Mutating a nanobody against a bacterial toxin

The target is a bacterial toxin, or possibly one domain of it: MYEWDEDKEARNRAKHRIGFSSVWQFEWDTAVYERDDRYDYGEERFRAFGYIGERPFCLVYTPRGENLRIISLRPMHEKEARRYGISKR

The starting nanobody, numbered sequentially along its chain: QVQLVESGGGLVQAGGSLRLSCAASGISGAPVVMAWYRQDPGKQRALVARINLGGYTKYDDSVKGRFTISRDNAKNTVHLQMNSLKPEDTAVYYCNALDAVTLERYWGQGTQVTVSS

Co-folded model of the target and the binder:
């Protein structure tokens, strides 16, 4: 299942105007993935670039036992969309 | 090692029903997507139905209203309830799972569904 820190969810909602519950509609099967190893986070982190509805999003997550912990969710920037070949549809 | 094992296929008369099941083992968490694909002779595998970790589903148009996909996350199993079967539904059906941690798609061995007139 999905899980998240409520304080991080609130900050994400304030900053990006989207709640983590929108991950329910994230299209995993067509997403582009990369491991997020820019830092040593003390855990493995992943980025998934994919659609919620007609919009492309960047989802950051980490595995936690049988759950996926949601760390951030935001619309993709134009530069990212060009890089990964994912545009609003 | 990850293994997906399908069951529930077989021979059925047109208008009948079958329930396919697939159990995934060797995955440390729940797959983010579980799905059923079909393959006709000489063709590529085609999506029939998929269900994500949160229960959100999508179906091929040809099976909407007749087939229902469901999953049991505690057992890492996915089911395909196939009602009102037609001879055109005859194919090998494959279970598929996407693991967002390993970034790999895993496939079962396939189960034959044959629908007679």
């Amino acid at each position: 299942m999905y899980e998240w820190d409520e304080d991080k969810e609130a900050r994400n909602r304030a900053k990006h105007r989207i709640g983590f519950s929108s991950v329910w509609q994230f299209e995993w099967d067509t997403a582009v993935y990369e491991r997020d190893d820019r830092y040593d986070y003390g855990e493995e982190r992943f980025r998934a670039f994919g659609y919620i509805g007609e919009r492309p999003f960047c989802l950051v997550y980490t595995p936690r036992g049988e759950n996926l912990r949601i760390i951030s969710l935001r619309p993709m920037h134009e530069k990212e969309a060009r890089r990964y070949g994912i545009s609003k549809r | 090692q990850v293994q997906l094992v399908e069951s529930g296929g077989g021979l059925v008369q047109a208008g009948g029903s079958l329930r396919l099941s697939c159990a995934a083992s060797g995955i440390s968490g729940a797959p983010v997507v579980m799905a059923w694909y079909r393959q006709d002779p000489g063709k590529q595998r085609a999506l029939v139905a998929r269900i994500n970790l949160g229960g959100y589903t999508k179906y091929d148009d040809s099976v909407k209203g007749r087939f229902t996909i469901s999953r049991d996350n505690a057992k890492n199993t996915v089911h395909l309830q196939m009602n009102s079967l037609k001879p055109e539904d005859t194919a090998v059906y494959y279970c598929n799972a996407l693991d967002a941690v390993t970034l790999e798609r895993y496939w079962g061995q396939g189960t034959q569904v044959t629908v007679s007139s």

All the structures and binding effects described here are computed predictions, not laboratory measurements.

1. What does N52E+L53F do in the binder's CDR2 loop? N52 hydrogen-bonds to the backbone of target W24, and L53 rests on target M1 and Y2. The predicted effect is positive, and this design becomes the running best. E52 lies against target E27 and bonds to the W28 backbone, while F53 adds target L68. The larger side chains may cover this surface better, though neither mutation is tested alone here.

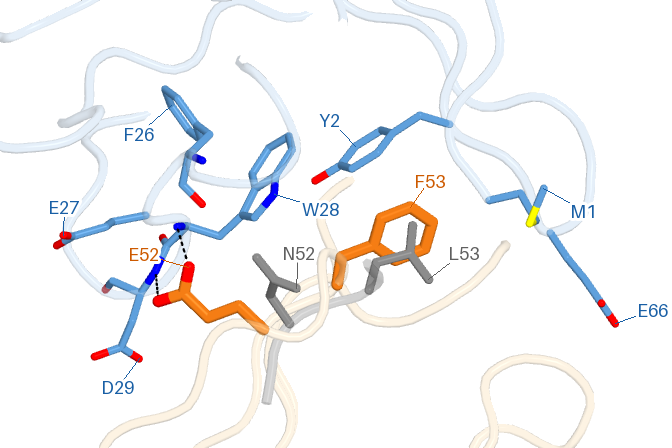
N52E+L53F near target M1, Y2, E27 and W28, with old side chains gray, new ones orange and target residues blue. Only one of the repeated predictions is pictured each time, with dashes for its possible hydrogen bonds; the text follows the consensus of the predictions, so the two can differ.

2. How does V33T+A100R compare? In CDR1, V33 touches target W28 and D29; in CDR3, A100 touches target Y61 and hydrogen-bonds to it through its backbone. The pair is predicted to be tolerated, without gain, so the running best stays. T33 keeps only D29, and R100 trades Y61 for backbone bonds to target G65 and N67. Gains and losses may cancel.

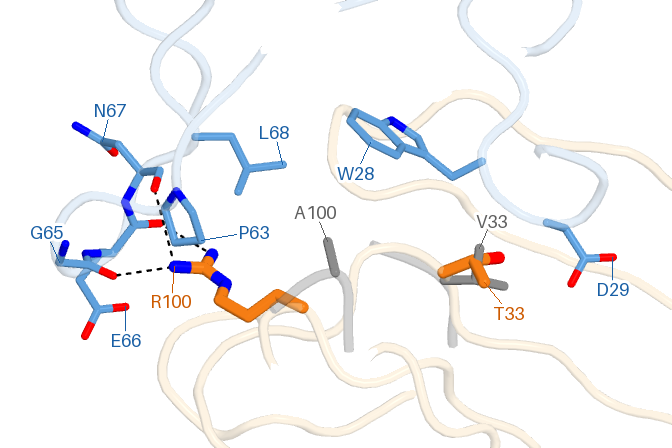
V33T+A100R with target W28, D29, G65 and N67.

3. What happens with V32A+F53W? CDR1's V32 sits against target W28, and F53 against target M1, Y2 and L68. The pair is predicted to destabilize the complex greatly and is dropped. No reliable binding pose emerges, so lost packing at 32 and crowding at 53 are only possible explanations.

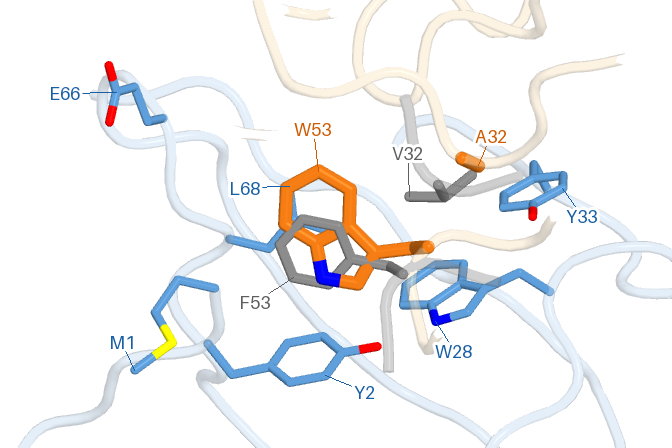
V32A+F53W with target M1, Y2, W28 and L68.

4. What about three phenylalanines, G29F+V32F+L98F? In CDR1, G29 grazes target G65 and V32 meets target W28; CDR3's L98 meets target Y33. The set is strongly disfavored by the calculation and is discarded. The binder cannot be placed with confidence, perhaps because at least one ring lacks room.

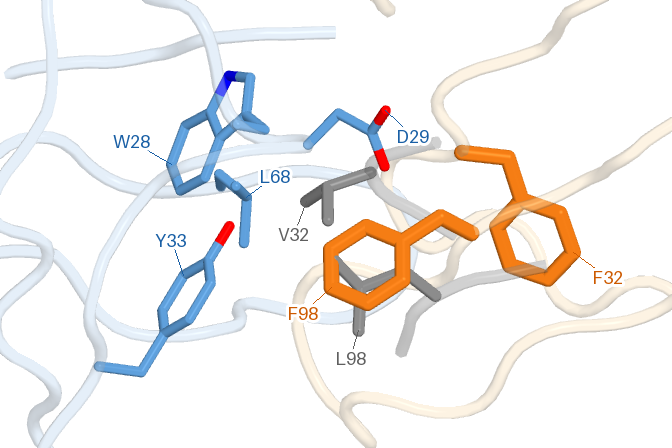
V32F and L98F with target W28, D29 and Y33.

5. How does R50K+F53L fare? CDR2's R50 forms a salt bridge with target D29, while F53 covers target M1, Y2 and L68. The pair is predicted to be advantageous and is carried forward. K50 keeps the bridge, L53 keeps only Y2, and binder A100 regains a starting contact with target W28. These contacts do not clearly explain the gain.

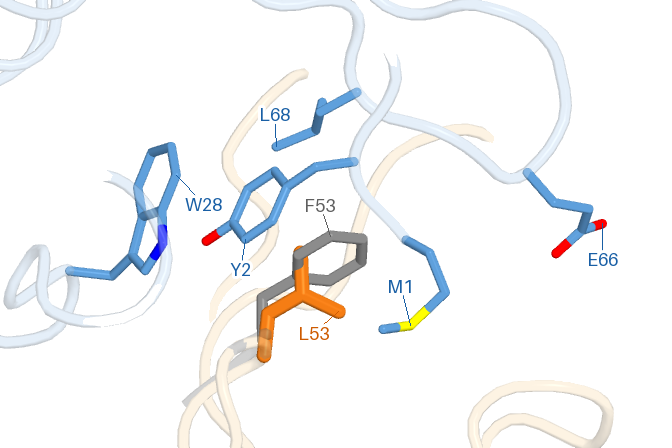
F53L with target M1, Y2, W28 and L68.

6. What follows from L53N+L98G? These leucines lie on target Y2 and Y33, respectively. The predicted effect is strongly negative, and both leucines stay. There is no trustworthy pose to inspect, but a polar amide and a glycine would plausibly cover those aromatic rings poorly.

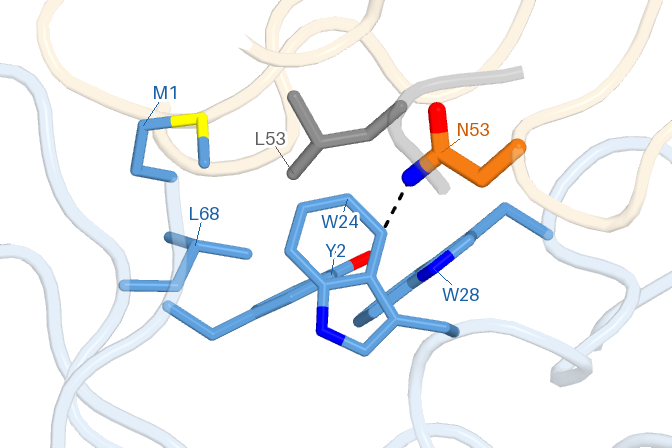
L53N with target M1, Y2, W28 and L68.

7. How does the complex respond to V32Y+A100W? Both V32 and A100 touch target W28, and A100 also holds target Y61. The pair is predicted to be very damaging and is not kept. No dependable pose results; one or both large rings may be too much for the space around W28.

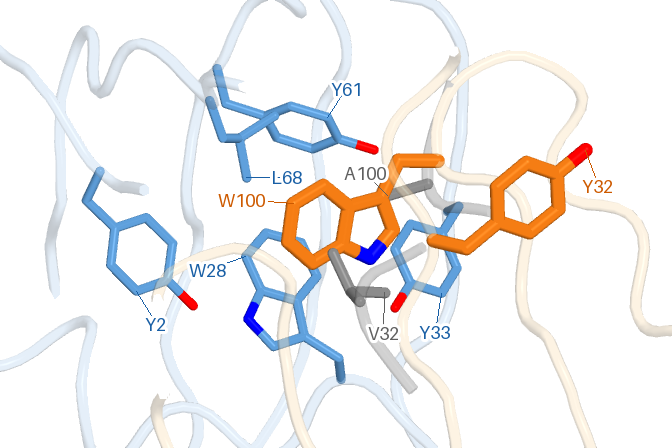
V32Y+A100W with target W28, Y33 and Y61.

8. What comes of P31H+L53F+A100L? CDR1's P31 has no lasting target contact, L53 touches target Y2, and A100 touches target W28 and Y61. The trio is predicted to stabilize the complex and becomes the running best. H31 meets target P63, E66 and L68 and hydrogen-bonds to the G65 and N67 backbones. F53 spreads over target M1, Y2, W28 and L68, and L100 adds target Y33. Binder K50 switches its salt bridge from target D29 to E27. Broader packing and new hydrogen bonds probably help, but no single mutation can be credited.

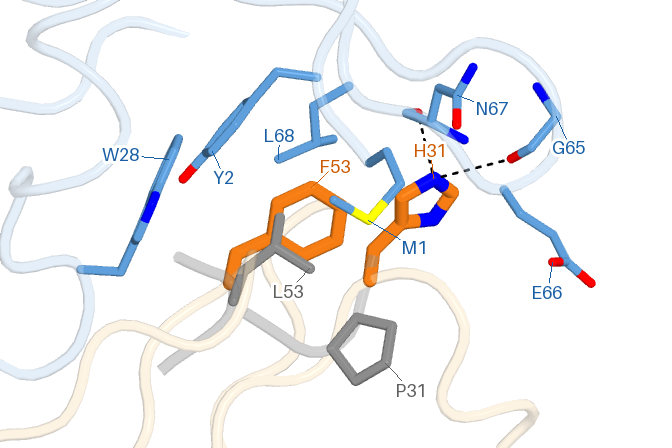
P31H and L53F with target Y2, W28, G65, N67 and L68.

9. What does R105Y do by itself? This CDR3 arginine holds target D29 through both a salt bridge and a backbone hydrogen bond. The mutation is predicted to be very harmful, so arginine remains. Y105 only brushes D29. Although binder K50 bridges to D29 again, it apparently cannot replace the arginine's combination of charge and hydrogen bonding.

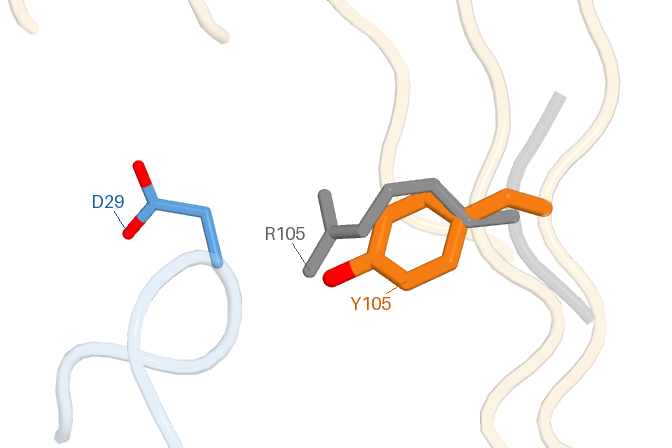
R105Y with target D29.

10. And K50P? K50 lies against target E27 and D29, forming a salt bridge with E27. Proline is favored by the calculation and joins the running best. The bridge disappears, but P50 still touches D29, and binder V33 and framework Y37 now press against that aspartate too. The compact ring may let its neighbors close around D29.

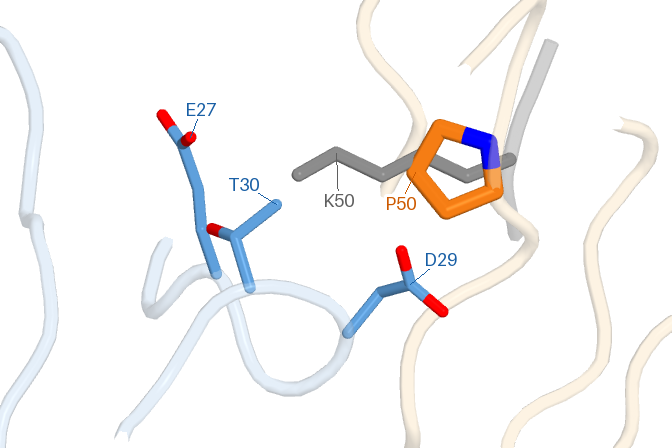
K50P with target E27, D29 and T30.

11. What if H31P+P50R+F53L restores three starting residues? H31 engages target G65 through L68, P50 touches target D29, and F53 covers target M1, Y2, W28 and L68. The combination is predicted to destabilize the complex severely and is set aside. No credible pose is found. Proline cannot supply histidine's hydrogen bonds, but these residues coexist in the starting design, so their effect probably depends on the other mutations present.

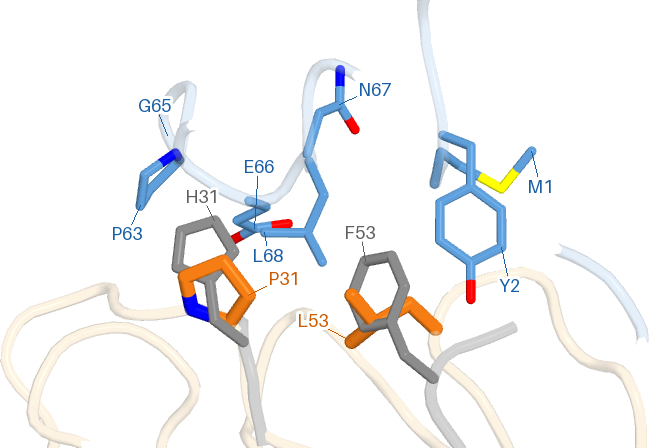
H31P and F53L with target Y2, G65, N67 and L68.

12. What difference does a hydroxyl make, in F53Y? F53 lies across target M1, Y2, W28 and L68, and its backbone bonds to Y2. The predicted effect is sharply negative, and phenylalanine stays. Y53 has no persistent target contact, binder E52 rearranges its bonds, and binder H31 loses its bond to target N67. The largely nonpolar patch may be unable to accommodate the hydroxyl.

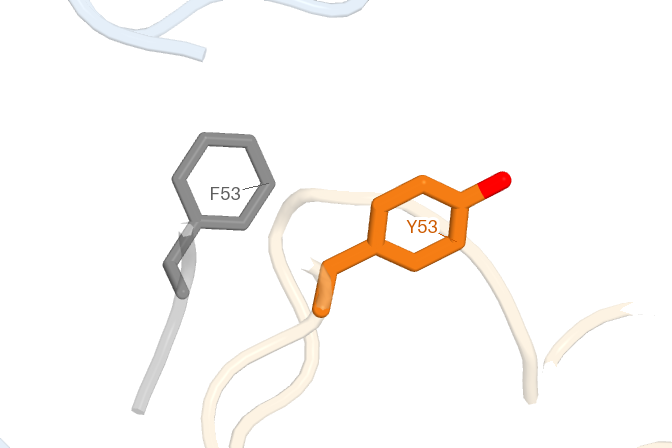
F53Y, with the previous binder laid onto the new pose.

13. Where does Y56R+L103R lead? CDR2's Y56 rests on target Q25, and CDR3's L103 on target Y33 and F46. The calculation strongly disfavors the pair, leaving the running best unchanged. Without a reliable pose the cause is uncertain, though a charge at 103 seems ill suited to those aromatic partners.

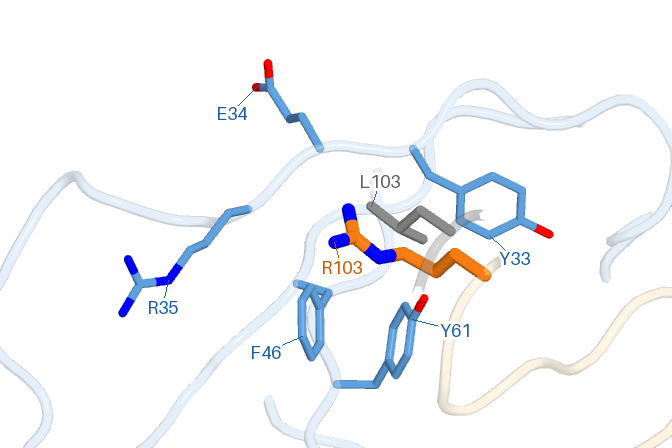
L103R with target Y33, R35 and F46.

14. What does F53L do alone? F53 still spans target M1, Y2, W28 and L68. The swap is predicted to be harmless but no better, so it is not adopted. L53 gives up M1 and the backbone bond to Y2 while still touching Y2, W28 and L68. Nonpolar coverage seems sufficient, which suggests that the loss in round 11 involves the other mutations.

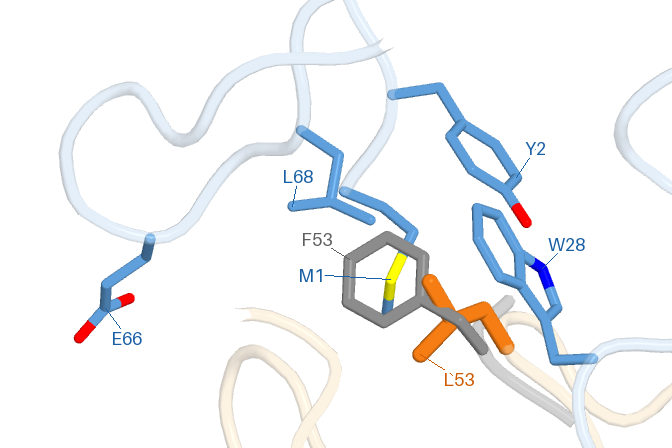
F53L with target M1, Y2, W28 and L68.

15. How does N96A+V101K play out in CDR3? N96 has only a marginal contact with target D29, and V101 sits on target P63. The pair is predicted to be highly damaging and is dropped. A96 makes no consistent contact and K101 still reaches P63, but binder H31 loses its hold on target G65, N67 and L68. The long, charged lysine may disturb that neighborhood, although N96A could also contribute.

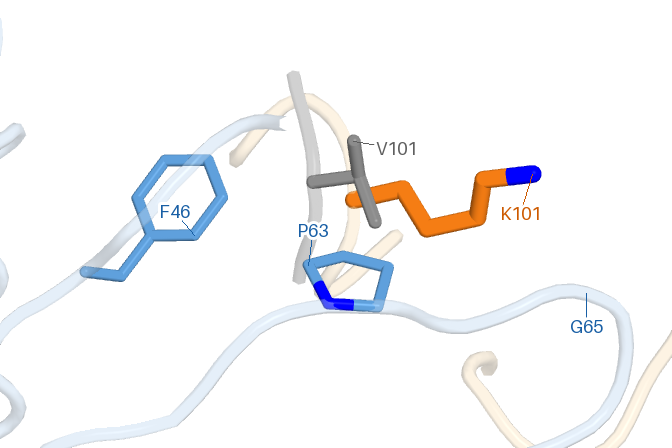
V101K with target F46, P63 and G65.

16. What about the isomer swap L98I? L98 leans on target Y33. The predicted effect is strongly negative, and leucine is retained. I98 keeps Y33 and adds target D29, but binder V33 and Y37 lose D29, and binder E52 comes close to its like charge. Branching nearer the backbone may upset the arrangement around this aspartate.

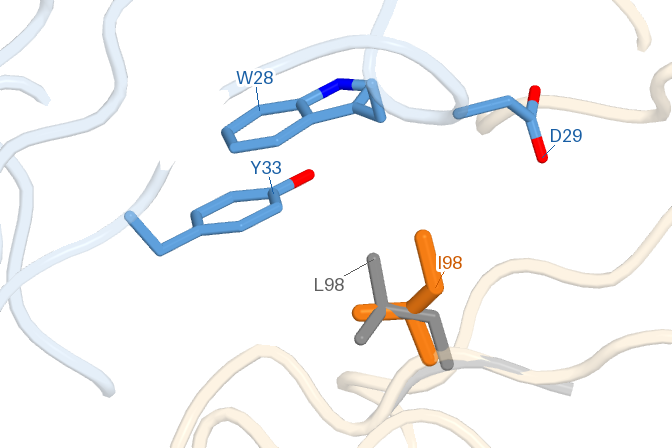
L98I with target W28, D29 and Y33.

The overall best comes from round 10, carries P31H+R50P+N52E+L53F+A100L, and is predicted to be far better than the start, with a confidently modelled interface: QVQLVESGGGLVQAGGSLRLSCAASGISGAHVVMAWYRQDPGKQRALVAPIEFGGYTKYDDSVKGRFTISRDNAKNTVHLQMNSLKPEDTAVYYCNALDLVTLERYWGQGTQVTVSS

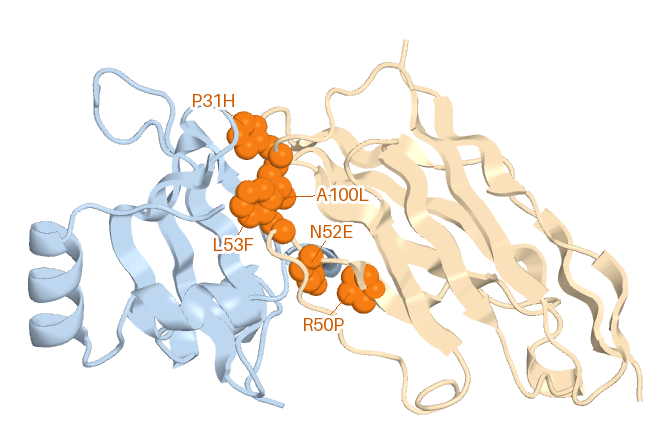
The whole final complex, with the target pale blue, the binder pale orange and side chains that differ from the start as orange spheres.

What does this target want from a binder? The predictions favor nonpolar side chains of fitting size on its aromatic surface: phenylalanine or leucine at binder 53 against target Y2, W28 and L68, and leucines at binder 98, 100 and 103 across target W28, Y33, F46 and Y61. Around target D29, they favor binder R105 for charge and hydrogen bonding, and proline over lysine at 50, with binder V33 and Y37 close by. Binder H31 and E52 supply hydrogen bonds to the target's backbone, though they, like L100 and L103, are tested only in combinations.

The calculation disfavors tyrosine at binder 53 or 105 and isoleucine at 98. With less certainty about the individual mutations, it also disfavors large rings at 32, tryptophan at 100, glycine at 98 and positive charges at 101 or 103.